The target was a DUF6879 domain-containing protein from Pseudonocardiaceae. Its site comprised the N-terminal strand, the helix that follows it and neighbouring strands from later in the chain.

Target sequence: MTRLHFAIEDFAALFDTVRRSSWRWECQGFYAIDAGELDSWLAGEAVPSTAEDEAWEEYVRGLRAAGIPFERLRVLADPPTDYERWMLAVTDRSLDIGEDVRWVDRSVVARLGDAPAYDYYIFDDDRVLLLEFDDVKNLTGLVLDDGPDVVARHQRWRDIVWPHAVPHVEMVNARK

Starting binder, a nanobody (VHH): EVQLVESGGGLVQAGGSLRLSCVASGITGELKIMAWYRQPPGNERDWVATITTVSTNYADSVKGRFTVSRDNAKNTLYLQMNSLEPEDTATYYCWDLEYRIWGQGTLVTVSS

Co-folded model of the target and the binder:
Amino acid sequence: MTRLHFAIEDFAALFDTVRRSSWRWECQGFYAIDAGELDSWLAGEAVPSTAEDEAWEEYVRGLRAAGIPFERLRVLADPPTDYERWMLAVTDRSLDIGEDVRWVDRSVVARLGDAPAYDYYIFDDDRVLLLEFDDVKNLTGLVLDDGPDVVARHQRWRDIVWPHAVPHVEMVNARK
Amino acid sequence: EVQLVESGGGLVQAGGSLRLSCVASGITGELKIMAWYRQPPGNERDWVATITTVSTNYADSVKGRFTVSRDNAKNTLYLQMNSLEPEDTATYYCWDLEYRIWGQGTLVTVSS
Repeated sequence: MTRLHFAIEDFAALFDTVRRSSWRWECQGFYAIDAGELDSWLAGEAVPSTAEDEAWEEYVRGLRAAGIPFERLRVLADPPTDYERWMLAVTDRSLDIGEDVRWVDRSVVARLGDAPAYDYYIFDDDRVLLLEFDDVKNLTGLVLDDGPDVVARHQRWRDIVWPHAVPHVEMVNARK
Repeated sequence: EVQLVESGGGLVQAGGSLRLSCVASGITGELKIMAWYRQPPGNERDWVATITTVSTNYADSVKGRFTVSRDNAKNTLYLQMNSLEPEDTATYYCWDLEYRIWGQGTLVTVSS
């Protein structure tokens, strides 16, 4: 099996290797990189797009044009935290560019059991990108692993949890 | 057909240096993420070094002694190996993430 360690600046290069699909498990409940944008949103301030935002959107639109699924599962509390309310508000843009973002209640995750406590991607159904975070939720490392047993374990969690996921539009409409 | 071909292995005394090459052929575009692995006699393949478009990373056992680099115009990956030790004796393989292919390997023998 092949296990490779990457610096966080390698993230974009890793996405450039995706050819068939991407599925993401998001479970940290808060990510430090979002703190500034969250604070601005809570204050009612506009948040301008960055060059990184534009590059990300171009990448995702390219995957959609190529028919490559780009899927993301997020966990939501009831009632949602301030961070989760912000995430709900900004996810419409993610859908506009071609992401399939879905939500699962934290209580459902707890009942299913054995949820990974770390975030990851499954790329192309043949490798897993593990995201390493510190105690204050800064991304500190990336690990790519293509071991058949590692891939199968991470696919198993996806297969357990994804059927319980509610597409974003349906989640928002149910809260109106 | 995409192929990776390693070269530059051989016999060297402890403390010596070698430079390995891995030439990629049959590719379209640039290979963005490549790695070196090694397989000591009778053992599993071990990761040695990775190069991306922005960074390099090394196994602890080779940090400070080995340097990975590449020449995109030649589609060639390099491994400069300095201060070689008998424990560095192995068949060295290059690997590409995009095509998920291995080279055939090049043998490095470090004599005491």

Residues are numbered sequentially along each chain, not by an antibody scheme. All structures and binding outcomes were computed, and none was measured.

In the starting model, binder framework residues Y37 and W47 rested on target L4, and I33 of CDR1 lay against target F6, A13 and L14. CDR2 met target H5, F6 and the acidic helix residues E9 and D10, while CDR3 reached target T2, L4, R19, D126 and L144.

Step 1 combined N57T, L97N and E98Y. Binder N57 had hydrogen-bonded to the target H5 backbone, L97 had packed against target L144, and E98 had formed a salt bridge with target R19. The variant was predicted to be about as good a binder as the start, which remained the running best. T57 and N97 made only glancing contact and binder T50 left target F6, but Y98 lay against target T17 and R19, hydrogen-bonding to the latter. Gains and losses may have cancelled.

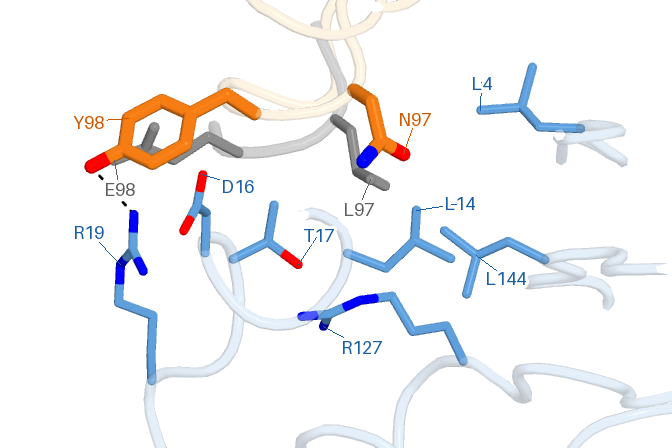
L97N and E98Y near target T17, R19 and L144, with old side chains in gray, new ones in orange and target residues in blue. Only one of the repeated predictions is pictured each time, with dashes for its possible hydrogen bonds; the text goes by what most predictions agree on, which may be fewer bonds.

Step 2 made T50S in CDR2, where threonine had rested on target F6. With this edit, the target was expected to find the binder a tighter partner, and it was kept. Serine only grazed the strand, while the hydrogen bond from binder N57 moved from the backbone of target H5 to that of A7. Removing a methyl group may have let CDR2 settle differently in this particular sequence.

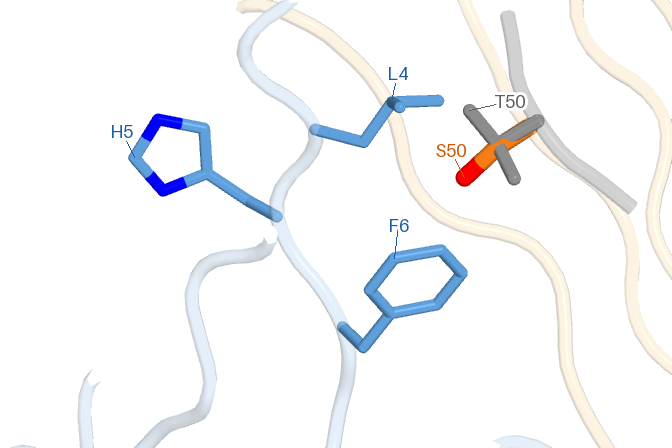
T50S beside target L4, H5 and F6.

Step 3 made R100F in CDR3, replacing an arginine that paired with target D126 but also sat near the positive target R127. The binder ended up binding far worse in the prediction, and the edit was dropped. No reliable complex emerged, possibly because this design depended on the salt bridge.

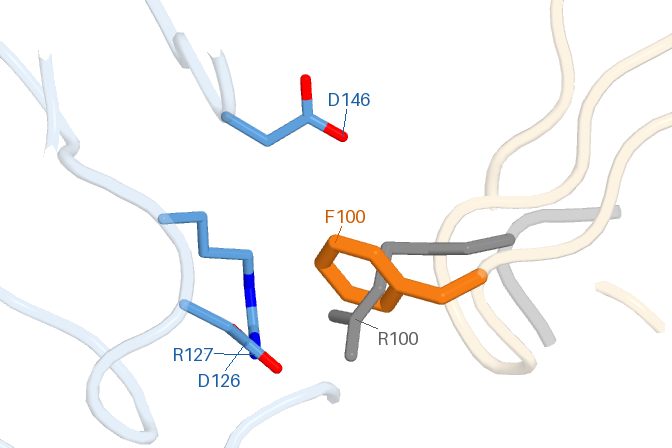
R100F beside target D126, R127 and D146.

Step 4 made T52D in CDR2, where threonine had contacted target F6 and hydrogen-bonded to target D10. The variant was computed to be a far worse binder than the running best. It could not be placed with confidence, and repulsion between aspartate and target D10 was a likely cause.

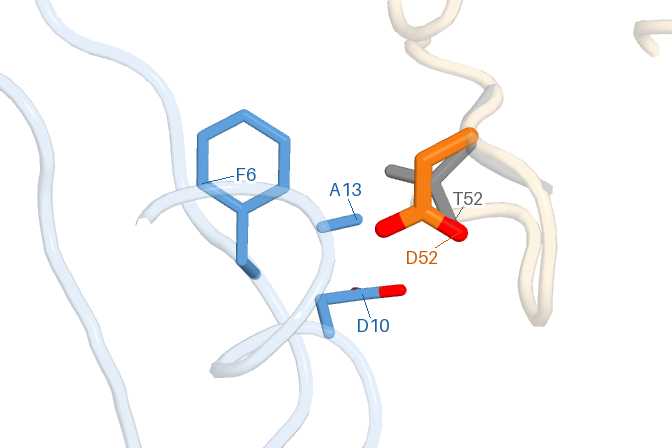
T52D laid onto the earlier design's pose, near target F6, D10 and A13.

Step 5 made N57V in CDR2. The asparagine had touched target H5 and F6 and hydrogen-bonded to target D10 and the A7 backbone. With valine in place, the binder was modelled as a far tighter partner and became the running best. V57 gave up both hydrogen bonds and packed against target H5, F6 and A7. Binder S50 gained contact with target F6, while binder L97 lost contact with target T17. A compact nonpolar side chain probably suited the surface around target F6 better than an amide did.

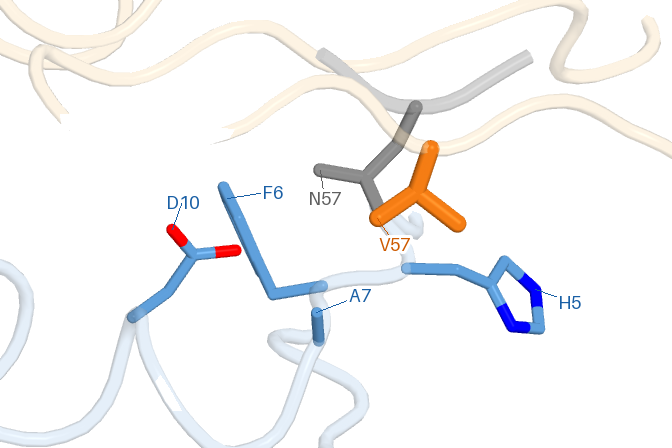
N57V beside target H5, F6, A7 and D10.

Step 6 made T52W, replacing the threonine that bridged target F6 and D10. Predicted binding ended up far worse, with no dependable pose. The indole was probably too bulky, and like aspartate it removed the hydroxyl that had bonded to target D10.

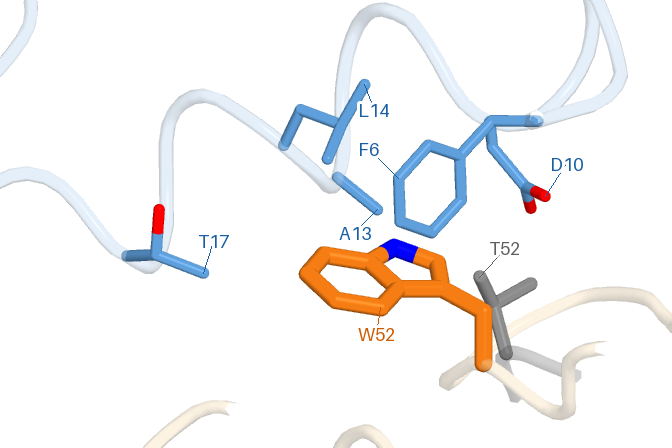
T52W among target F6, D10, A13 and L14.

Step 7 combined S50T, T53S and R100F. Binder S50 had touched target F6 and hydrogen-bonded to the target H5 backbone, T53 had no steady contact, and R100 had paired with target D126. The variant was predicted to be a better binder than the running best, and all three edits were carried forward. T50 kept the serine's contacts and added target L4, S53 stayed free, and F100 only brushed target R127. Binder Y37 and W95 gained packing on target M1, and the Y37 hydrogen bond moved from the backbone of target R3 to that of T2. Packing of binder A35 on target L4 and of Y37 on target T2 was lost. A better fit along the strand may have offset the missing salt bridge, although this step isolated no single edit.

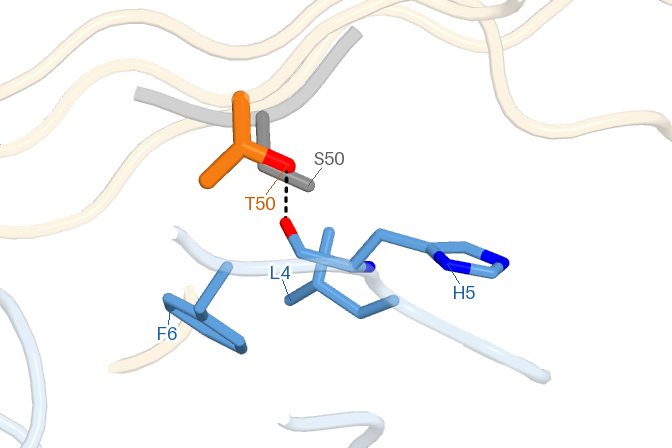
S50T beside target L4, H5 and F6.

Step 8 made F100L, where phenylalanine had only skimmed target R127. The target was expected to find this an essentially unchanged partner, and F100 stayed. Leucine made no persistent contact, suggesting that the aromatic ring contributed little.

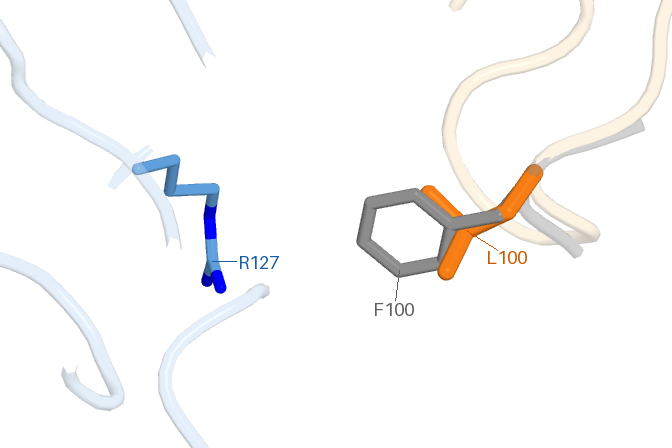
F100L beside target R127.

Step 9 made L97W in CDR3, where leucine had packed against target L144. The binder ended up with far worse computed binding. Its placement was uncertain, perhaps because tryptophan overfilled the space that leucine occupied.

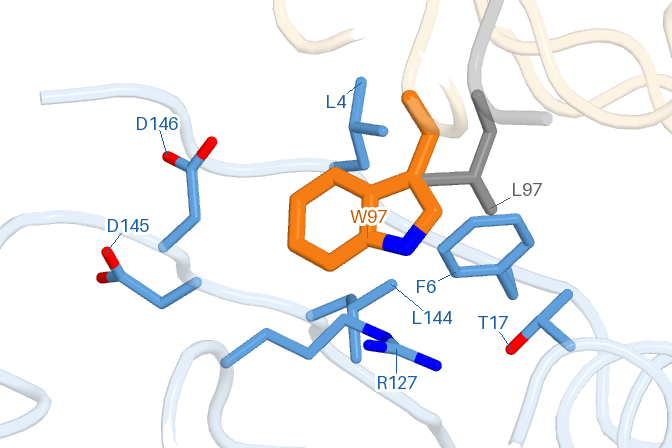
L97W among target F6, T17, R127 and L144.

Step 10 made L97Y at the same contact with target L144. This variant was modelled as a far worse binder than the running best. It too lacked a reliable pose, consistent with a poor fit for large, flat rings.

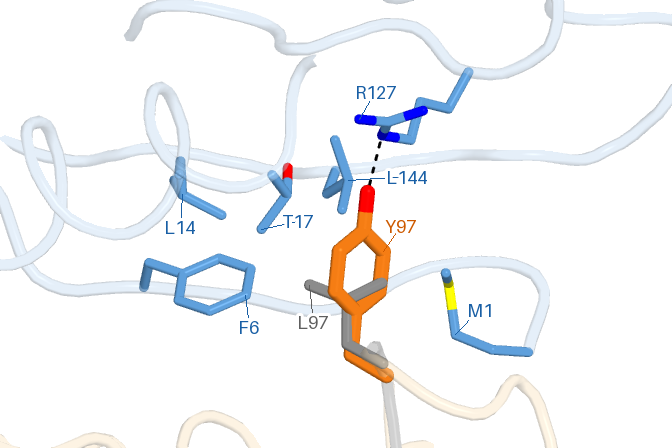
L97Y among target F6, L14, T17 and L144.

Step 11 made V54K in CDR2, where valine had lain against target E9 and D10. The edit was predicted to make the binder a far looser partner. Despite its complementary charge, lysine scarcely touched either acid, so the short, branched valine had probably supplied packing that a flexible chain could not.

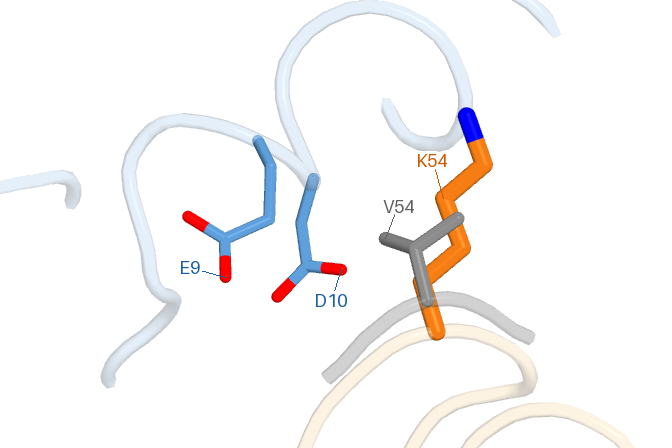
V54K beside target E9 and D10.

Step 12 combined A35G, S55N and L97P. Binder A35 in CDR1 had grazed target L4, S55 in CDR2 had hydrogen-bonded to target D10, and L97 had rested on target L144. Modelled binding ended up far worse, and no trustworthy complex was obtained. Glycine or proline may have disturbed the binder's backbone, or asparagine the hydrogen bond, but their effects could not be separated.

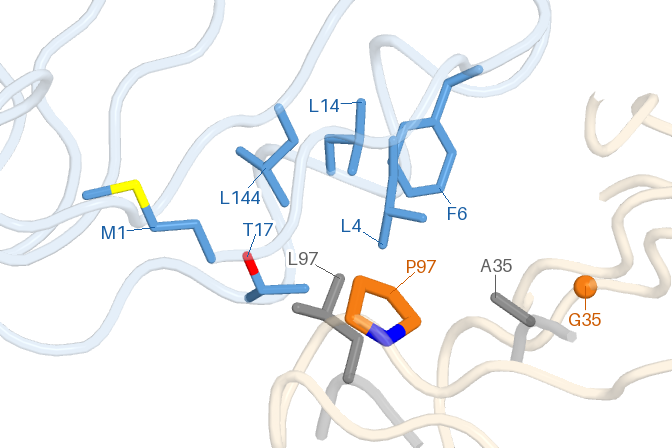
L97P and A35G near target L4, F6 and L144.

Step 13 applied T50S to the current running best, whose threonine touched target L4 and F6 and hydrogen-bonded to the target H5 backbone. The variant was predicted to be a far worse binder, in contrast to step 2, and had no well-defined pose. Both designs that paired binder S50 with F100, here and in step 3, fared badly. The threonine methyl may therefore have mattered once the salt bridge to target D126 was gone, although binder positions 53 and 57 had also changed since step 2.

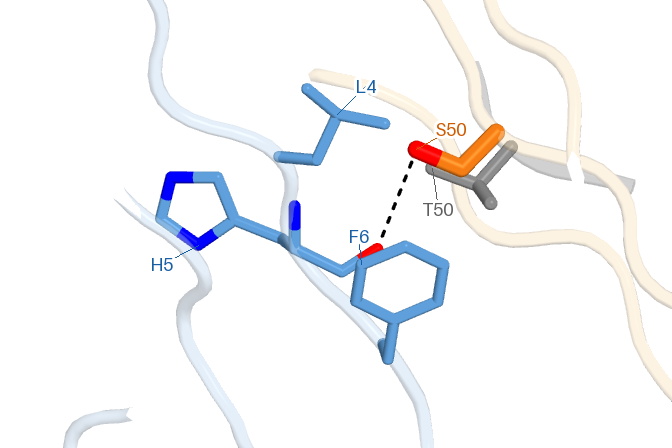
T50S with target L4, H5 and F6.

Step 14 made L97E, replacing the leucine that rested on target L144. The target was expected to find this a far looser partner. The complex could not be modelled confidently, plausibly because burying a carboxylate against a nonpolar surface is costly.

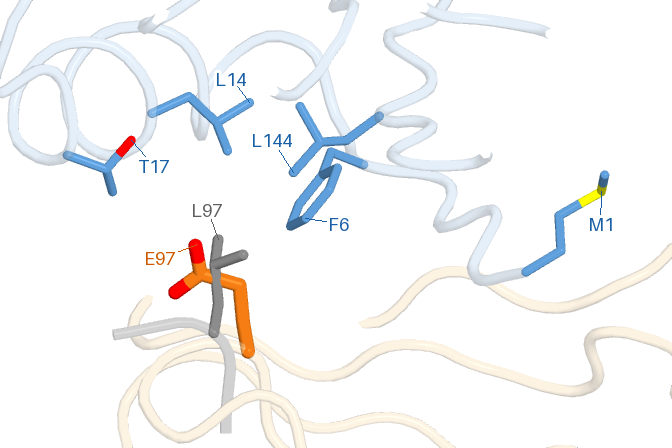
L97E among target F6, L14, T17 and L144.

Step 15 made L97R, again opposite target L144. The binder ended up binding far worse by computation. Arginine still reached target L144 but brought its charge close to target R127, a likely source of repulsion. Binder I33 lost target A13, binder Y37 slipped from target M1 and T2 to the R3 backbone, and binder W95 gained target T2 and L4.

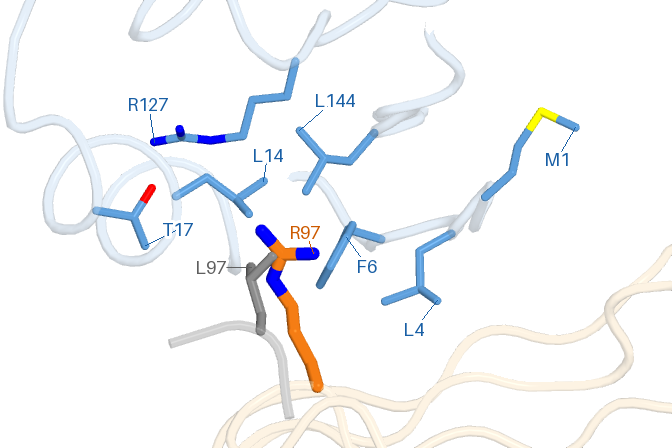
L97R among target M1, L4, R127 and L144.

Step 16 made S55K, removing a hydroxyl that had bonded to target D10. The variant was computed to be a far worse binder than the running best and could not be placed reliably. A short hydrogen bond probably suited this position better than a long side chain, even one of complementary charge.

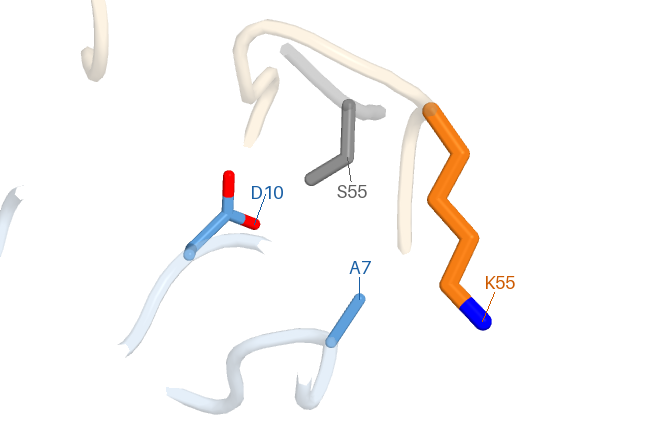
S55K beside target A7 and D10.

Step 17 combined T50N, V54K and V57W. Binder T50 had engaged target L4, H5 and F6, V54 had touched target E9 and D10, and V57 had covered target F6 and A7. Together, the edits were predicted to give a far looser partner. N50 and W57 both hydrogen-bonded to the target H5 backbone, W57 lay along target H5 to A7, and binder K32 gained a salt bridge with target D16. However, N50 lost target F6, K54 lost target D10, and binder Y37 and W95 each lost contacts near the target's N terminus. V54K had been damaging alone and may explain much of the result.

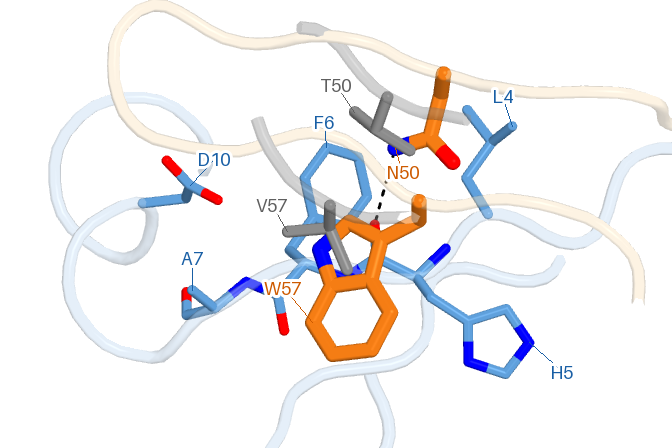
V57W and T50N beside target L4, H5, F6 and A7.

The best design overall came from step 7. It differed from the start by T53S, N57V and R100F, had a confidently modelled interface and was predicted to bind far better.

Final sequence: EVQLVESGGGLVQAGGSLRLSCVASGITGELKIMAWYRQPPGNERDWVATITSVSTVYADSVKGRFTVSRDNAKNTLYLQMNSLEPEDTATYYCWDLEYFIWGQGTLVTVSS

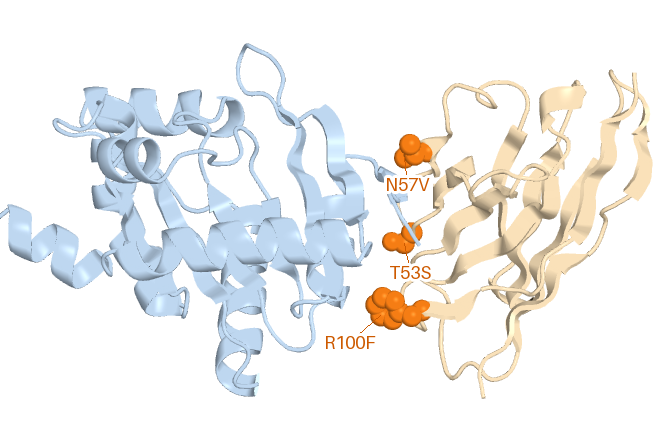
The final complex, with the target in pale blue, the binder in pale orange and side chains that differ from the start as orange spheres.

The predictions favored a binder that covered the target's N-terminal segment with nonpolar side chains and hydrogen-bonded to its backbone. Binder Y37, W47, W95 and W102 together enclosed target M1 and L4, while binder I33, T50, T52 and V57 gathered around target F6. Valine at binder position 57 gave the clearest single gain, and threonine was preferred at position 50 in the final sequence. At the target's acidic helix, the models favored small hydroxyl side chains at binder positions 52 and 55, bonded to target D10, with valine at position 54. Binder position 97 was best served by leucine against target L144, whereas position 100 accepted phenylalanine or leucine in the final sequence. The predictions argued against aromatic or charged residues at 97, aspartate or tryptophan at 52, lysine at 54 or 55, and serine at 50 paired with phenylalanine at 100.